Side-chain substitutions in a minibinder for an ECF sigma factor

The target is an RNA polymerase sigma-70 factor of the ECF subfamily, from Murimonas intestini. All structures and binding outcomes here are computed predictions, and none is an experimental measurement.

Target sequence: MRNKKFVEVFERYQKLVMKLVYDKSSDMELAKEICQHTFFNYYLHMDKVKDELIKPWLIMTAKNAIVDNYRKITSRKECPLIHVENIALDYSVERCPERLVGKELSFRILEDLHKANVTWYEVIVAICIEELSHEEATKQLGCTDQVLRARLYRARKYIRKKYGKEYRDLF

Starting binder sequence: LSDEISSLLQSMDEIVRIFPLDEREIDELVERARGVVARLSGGPSPEFDRRARAFARRAKRRARERQ

Modelled complex:
Amino acid sequence: MRNKKFVEVFERYQKLVMKLVYDKSSDMELAKEICQHTFFNYYLHMDKVKDELIKPWLIMTAKNAIVDNYRKITSRKECPLIHVENIALDYSVERCPERLVGKELSFRILEDLHKANVTWYEVIVAICIEELSHEEATKQLGCTDQVLRARLYRARKYIRKKYGKEYRDLF
Amino acid sequence: LSDEISSLLQSMDEIVRIFPLDEREIDELVERARGVVARLSGGPSPEFDRRARAFARRAKRRARERQ
């Protein structure tokens, strides 16, 4: 049952993750390594990832792995993407309390958007998480540019109003 | 300390992806994070300064492109 869900998620999102990493790196071997790391981390945490958050979770995990890889490459030119254990030390996440705040806030906002207005959730994920152009987002979501802009504006206004105090209290 | 800086910058990146900040607010976020790093390290951190500039440039570019 758990493995069946993992295979379904992998089949659904593996091409998205590969494209995302390849577009950033132009390096197929690096893209394969980061993709494997991303889905290994999903396998470790999948029981805690709500279905509506799987896509943004995978994208953010992959993007964080890209950033970590660039840092390690800059520091150690001979070190490729480190073995999954080094990157997947997620069970030891208490290095910095501020790290937990950013992650928790982001996913709380996404979950709240999904409950409040699923069309707002969709445009935030497309524009802010996937970083699609407006043209790409309108094609993917099946809406006009005018509708996309209106939903994005409304979603951002909602986020600032509801989470503004919590944001200002960070750090 | 390097691990703490990395975690903080990752948290900042996760925030700016979703919470809509303008360029001034991005600069304010960096300064608040600098304060955190200064308390952890007992003073200014050249590593944070360098990495925060890269962060701010990326975040401001995203903010302009999302207009």

The binder has 67 residues in three helices. Helix 1 supplies most of the interface, laying I15, I18 and F19 against a largely hydrophobic surface that includes target I109, I159, Y163 and Y167. Helix 2 covers target F171 and pairs its E25 with target R160, while helix 3 reaches the target through arginines. Each candidate is made from, and compared with, the current lead, which at first is this starting design.

1. Problem: What does L29F, in helix 2, do to the complex? Solution: It is predicted to stabilize the complex. Leucine touches only target F171, whereas phenylalanine reaches Y167 too, and binder A33 now also meets F171. A ring spanning two aromatic neighbors probably fills this surface better. This candidate becomes the current lead.

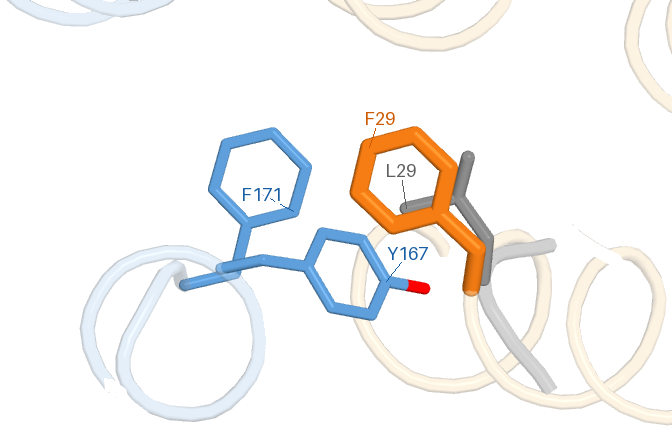
L29F beside target Y167 and F171, with the old side chain gray, the new one orange and target residues blue. Here and below, any dashes link polar atoms that lie close in one sampled model; some don't hold up in repeat predictions, and the text doesn't count them.

2. Problem: How does a larger ring at the same position, F29W, fare? Solution: The predicted effect is strongly negative. Phenylalanine rests against target Y167 and F171, but the tryptophan variant cannot be placed reliably, so its contacts are unknown. The double ring may be too bulky for the space. F29 stays.

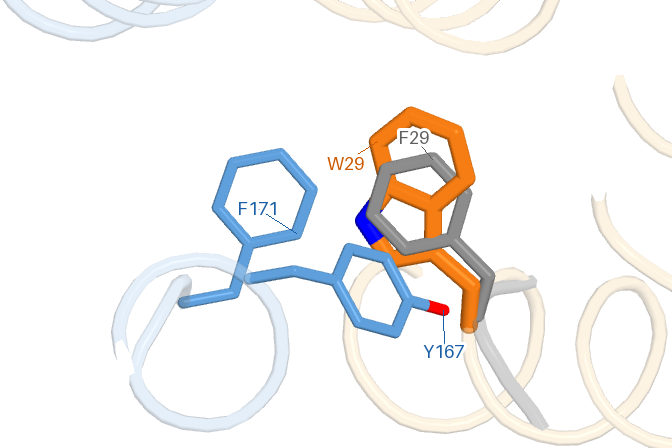
F29W laid onto the earlier design's pose, near target Y167 and F171.

3. Problem: What follows from D13S+A33V, in helices 1 and 2? Solution: The pair is predicted to destabilize the complex and is dropped. Serine gives up only a marginal contact with target N64. Valine meets target F171 as alanine does, but binder M12 and R32 lose that ring. Crowding by the branched side chain is plausible, though neither substitution is isolated.

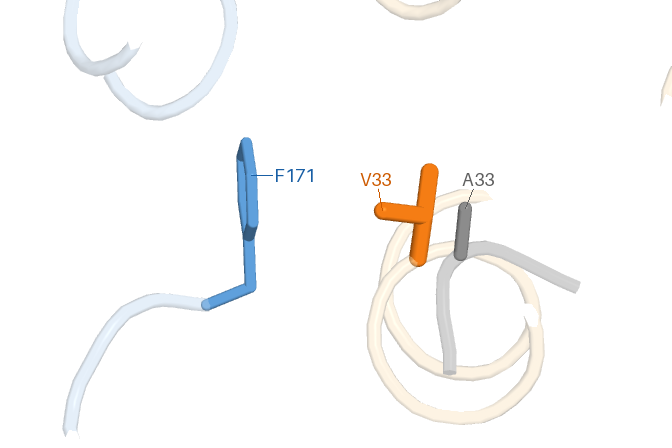
A33V next to target F171.

4. Problem: S11L+F29L places leucine in both helix 1 and helix 2; what is the result? Solution: The predicted effect is negative, so the current lead stands. Position 11 trades hydrogen bonds to the backbone of target E98 and G102 for packing on those residues and F171. Position 29 loses target Y167, and the binder shifts. Undoing the gain from candidate 1 probably contributes, leaving the share of L11 uncertain.

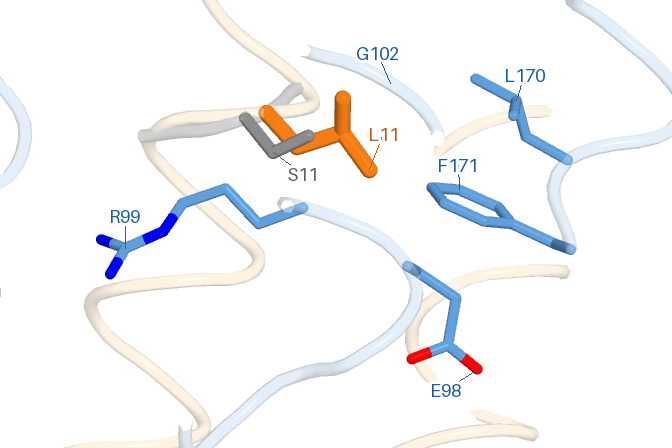
S11L among target E98, G102 and F171, with the old binder laid onto the new pose.

5. Problem: Does I18M, late in helix 1, help or hurt? Solution: Methionine is predicted to destabilize the complex. It keeps target S106, I109 and L110 but exchanges I129 for I124 and C128, while binder S11 and E14 lose hydrogen bonds. The compact, branched isoleucine may seat the helix better than a long, flexible chain, and it is retained.

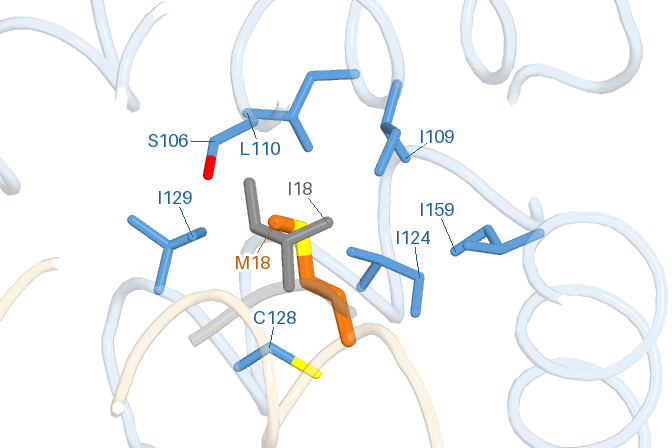
I18M amid target S106, I109, L110, I124, C128 and I129.

6. Problem: What happens with L8F+D13N, both in helix 1? Solution: The predicted effect is strongly negative, and neither is kept. Leucine contacts target E98 and F171, phenylalanine only F171, and asparagine loses the faint touch on target N64. Binder S11 and R32 also lose hydrogen bonds to the target backbone. The ring may disturb the packing around target F171, but D13N could share responsibility.

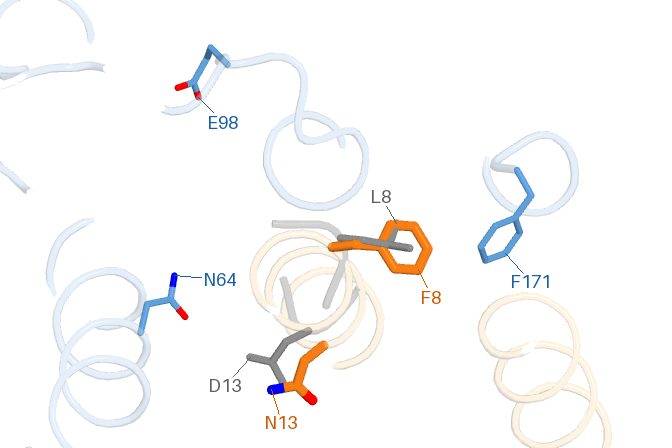
L8F+D13N with target N64, E98 and F171.

7. Problem: F29Y adds a hydroxyl to the ring in helix 2; what is its effect? Solution: It is predicted to destabilize the complex greatly. Tyrosine still lies against target Y167 and F171, yet binder M12 leaves F171, and binder R32 trades its bonds to the backbone of target Y167 and L170 for one to the Y167 side chain. The site may lack room for anything larger than phenylalanine, which remains.

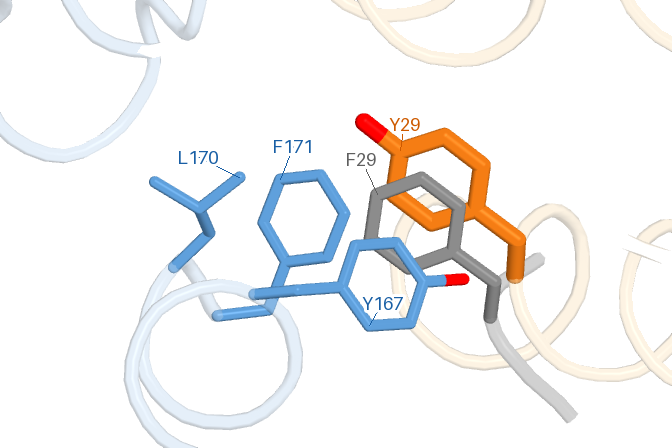
F29Y near target Y167, L170 and F171.

8. Problem: How does the complex respond to E14Q+P20G, in helix 1 and the following loop? Solution: The predicted effect is positive, and both enter the current lead. The binder shifts, and position 14 keeps target M60 but exchanges bonds to N64, K103 and S106 for bonds to K63 and the C128 backbone. Glycine sheds proline's packing on target R156, I159 and R160 while keeping the backbone bond to R160. A neutral amide and a looser loop may let the helix settle better, though their contributions cannot be separated.

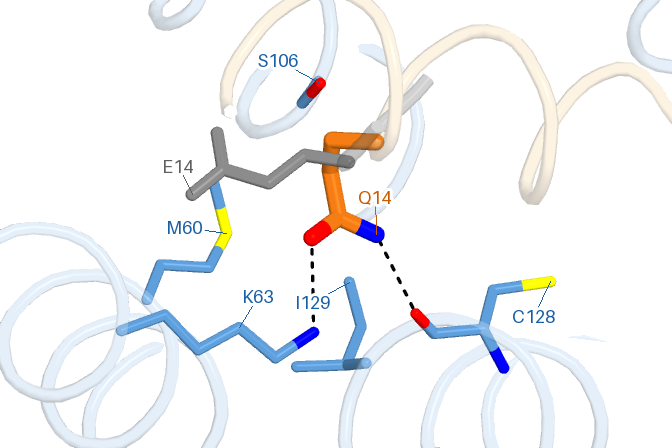
E14Q near target M60, K63, S106 and C128, with the old binder laid onto the new pose.

9. Problem: What comes of D3E+S11I, both in helix 1? Solution: Together they are predicted to stabilize the complex, and both are carried forward. Serine, which by now touches only target V101, gives way to an isoleucine lying on R99 and G102, and binder S7 and L8 gain target C96. Position 3 loses a salt bridge to target K72 and just grazes R71 and R95. Added nonpolar packing is a likely explanation, but neither substitution is tested alone.

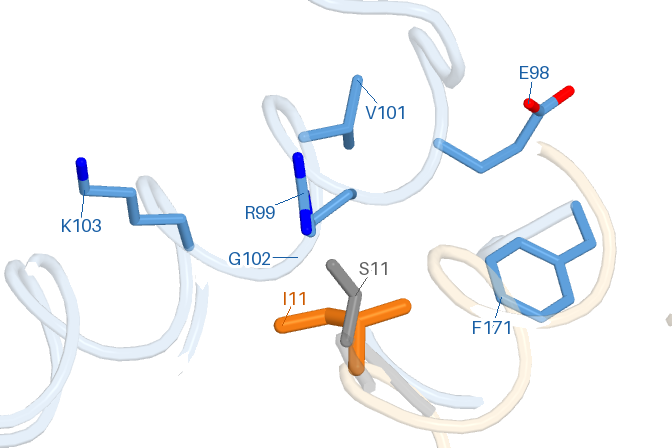
S11I against target R99, V101 and G102.

10. Problem: What does removing a charge from helix 3 with R66N do? Solution: Predicted stability is essentially unchanged. Arginine sits near the similarly positive target R156, whereas asparagine touches and hydrogen-bonds to target H134. The exchange looks favorable but brings no clear gain, suggesting that this position matters little. R66 stays.

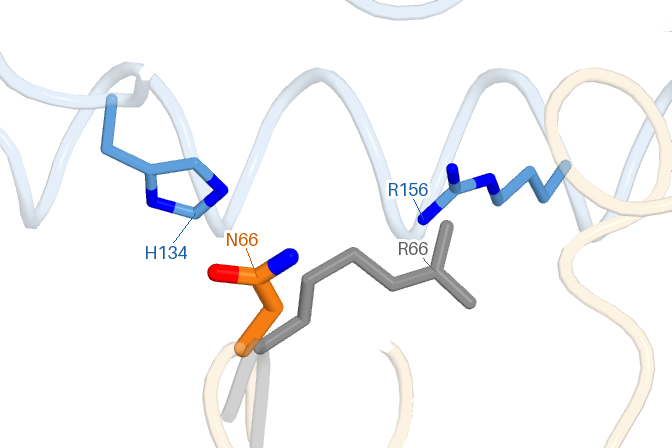
R66N with target H134 and R156.

11. Problem: How does F19V+R32Q, at the end of helix 1 and in helix 2, compare? Solution: Its predicted effect is negative, and it is set aside. Phenylalanine contacts target L105, I109, I159, R160, Y163 and Y167, of which valine keeps only R160 and Y167. At position 32, hydrogen bonds move from the backbone of target Y167 and L170 to that of R168 and F171. An underfilled hydrophobic pocket seems likely, although R32Q may contribute.

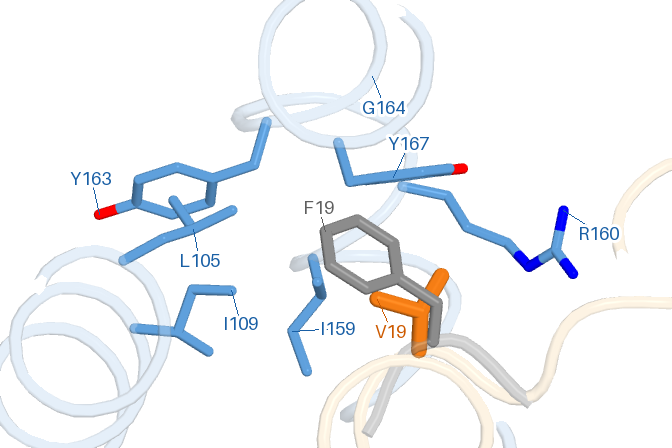
F19V among target L105, I109, I159, R160, Y163 and Y167.

12. Problem: What is the outcome of I11L+E25Q, in helices 1 and 2? Solution: This candidate is predicted to destabilize the complex. Leucine keeps target R99 and G102 and adds F171, but binder S7 and L8 lose some packing. Glutamine gives up the salt bridge to target R160 and only brushes Y167. Either the altered branching or the lost charge could be responsible, and neither is adopted.

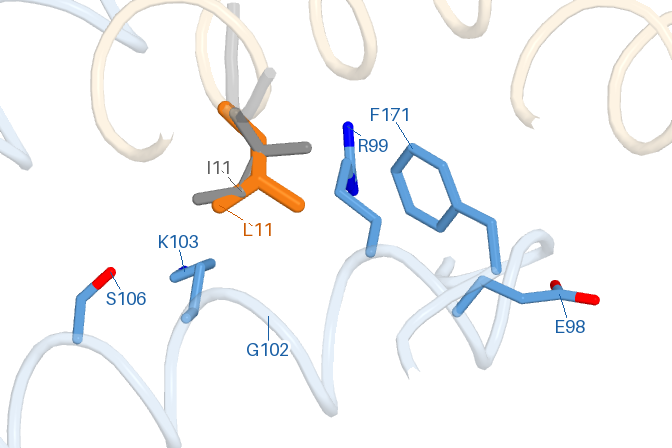
I11L beside target R99, G102 and F171.

13. Problem: What does F19L+G20D do where helix 1 meets the loop? Solution: A large negative effect is predicted, so the current lead holds. Leucine packs against target Y163 and Y167 but misses L105, I109 and I159. Aspartate touches target R156 and loses glycine's backbone bond to R160. As with valine, the pocket is probably underfilled, and the loop may also need glycine's freedom in this pose.

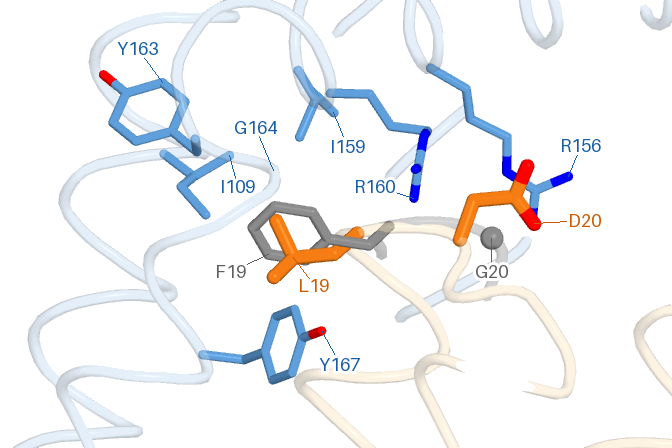
F19L+G20D with target I109, R156, I159, R160, Y163 and Y167.

14. Problem: How does helix 1 fare with Q14E+I18P? Solution: The pair is predicted to destabilize the complex severely and is discarded. In the current lead, Q14 now hydrogen-bonds to target S106, and I18 rests on target S106, I109, C128 and I159. The variant has no dependable placement to compare. Proline lacks the backbone NH that a helix uses and may distort this turn, while the restored charge could add to the cost.

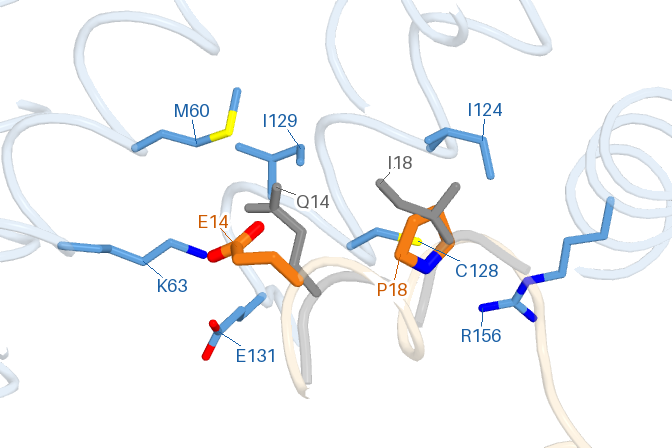
Q14E+I18P laid onto the earlier design's pose, near target M60, K63, C128 and I129.

15. Problem: What happens when E25L makes a charged position in helix 2 nonpolar? Solution: The predicted effect is about neutral, and E25 is kept. The salt bridge to target R160 disappears, and the leucine's backbone hydrogen-bonds to target Y167. The bridge thus appears replaceable, which hints that its loss alone does not explain candidate 12.

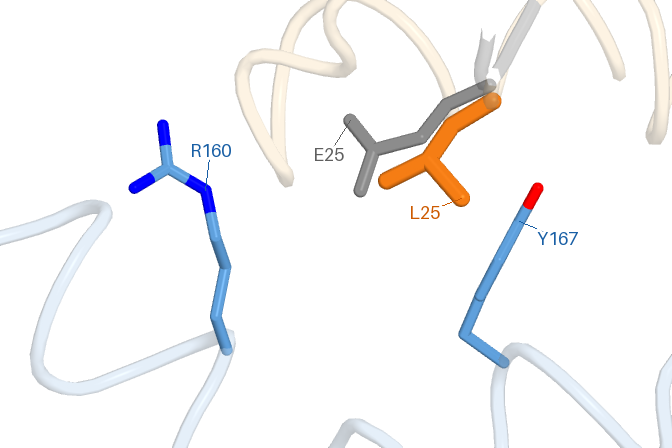
E25L near target R160 and Y167.

16. Problem: What is the effect of A33I, in helix 2? Solution: Isoleucine is predicted to destabilize the complex sharply. Both side chains touch target F171, but helix 1 rearranges its contacts: binder S7 and L8 leave target C96, while binder E3 and S7 meet target D68. Extra bulk here may push neighboring parts of the interface out of place, consistent with the valine in candidate 3. Alanine remains.

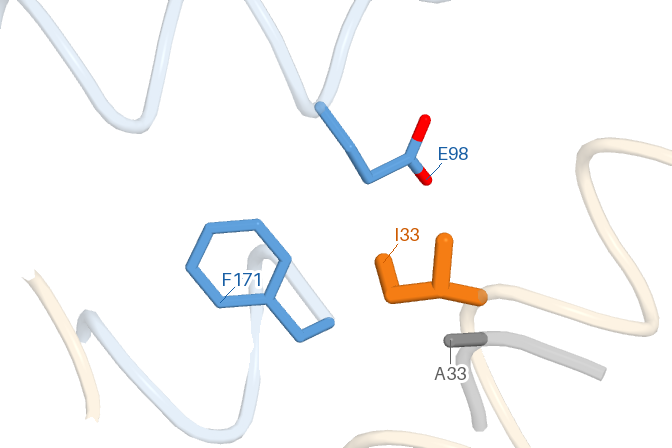
A33I beside target E98 and F171.

17. Problem: S2M+I15Y enlarges two side chains in helix 1; what results? Solution: The predicted effect is negative, and neither is retained. Methionine loses serine's hydrogen bond to target R71. Tyrosine keeps target L170 and adds bonds to G102 and S106, but gives up isoleucine's contact with Y167. The new bonds may not repay the cost of fitting a large polar ring here, though S2M could also matter.

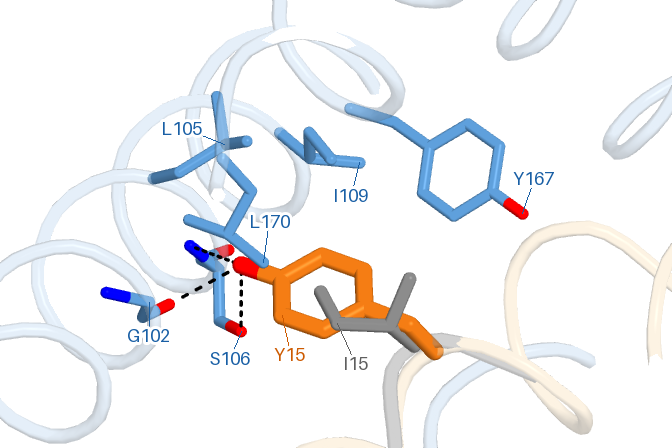
I15Y among target G102, L105, S106, Y167 and L170.

18. Problem: How does R17A+A33H, in helices 1 and 2, turn out? Solution: It is predicted to destabilize the complex and is not adopted. Alanine keeps target C128 and the backbone bond to R156 but loses the salt bridge to E131. Histidine still touches target F171, while binder M12 and F29 lose it. Both the missing charge pair and crowding at position 33 are plausible causes.

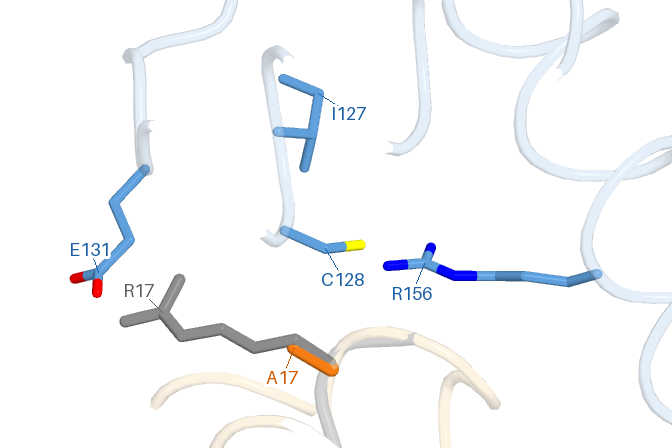
R17A with target C128, E131 and R156.

The best design overall is candidate 9, which carries D3E+S11I+E14Q+P20G+L29F and is predicted to form a far more stable complex than the starting design.

Final binder sequence: LSEEISSLLQIMDQIVRIFGLDEREIDEFVERARGVVARLSGGPSPEFDRRARAFARRAKRRARERQ

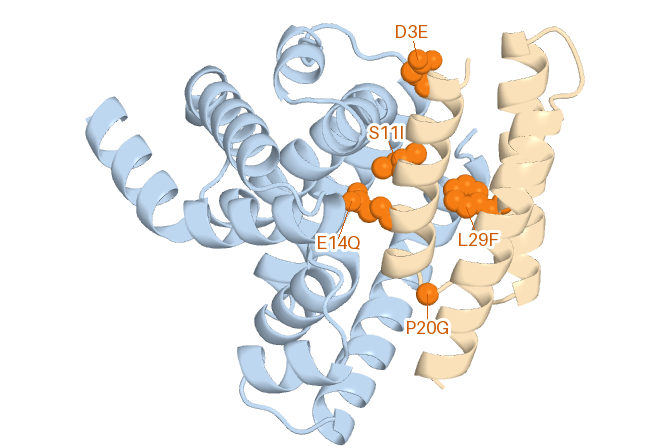
The whole final complex, with the target pale blue, the binder pale orange and the side chains that differ from the start as orange spheres.

Against this target, the predictions favor a closely fitted hydrophobic face on helix 1. Binder F19 supplies a large ring for the pocket formed by target L105, I109, I159, Y163 and Y167, with branched isoleucines at binder positions 11, 15 and 18 and leucine at 8. On helix 2, they favor phenylalanine at 29, spanning target Y167 and F171, and a small alanine at 33.

Around this core, the favored design has neutral Q14 and flexible G20, which arrive together, along with R17 paired with target E131 and R32 bonded to the backbone of target Y167 and L170. Binder positions 25 and 66 appear more tolerant. The predictions argue against tyrosine or tryptophan at 29, added bulk at 33 and methionine at 18. On the less direct evidence of paired substitutions, they also disfavor a smaller residue at 19, proline at 18, leucine at 11 and aromatic rings at 8 or 15.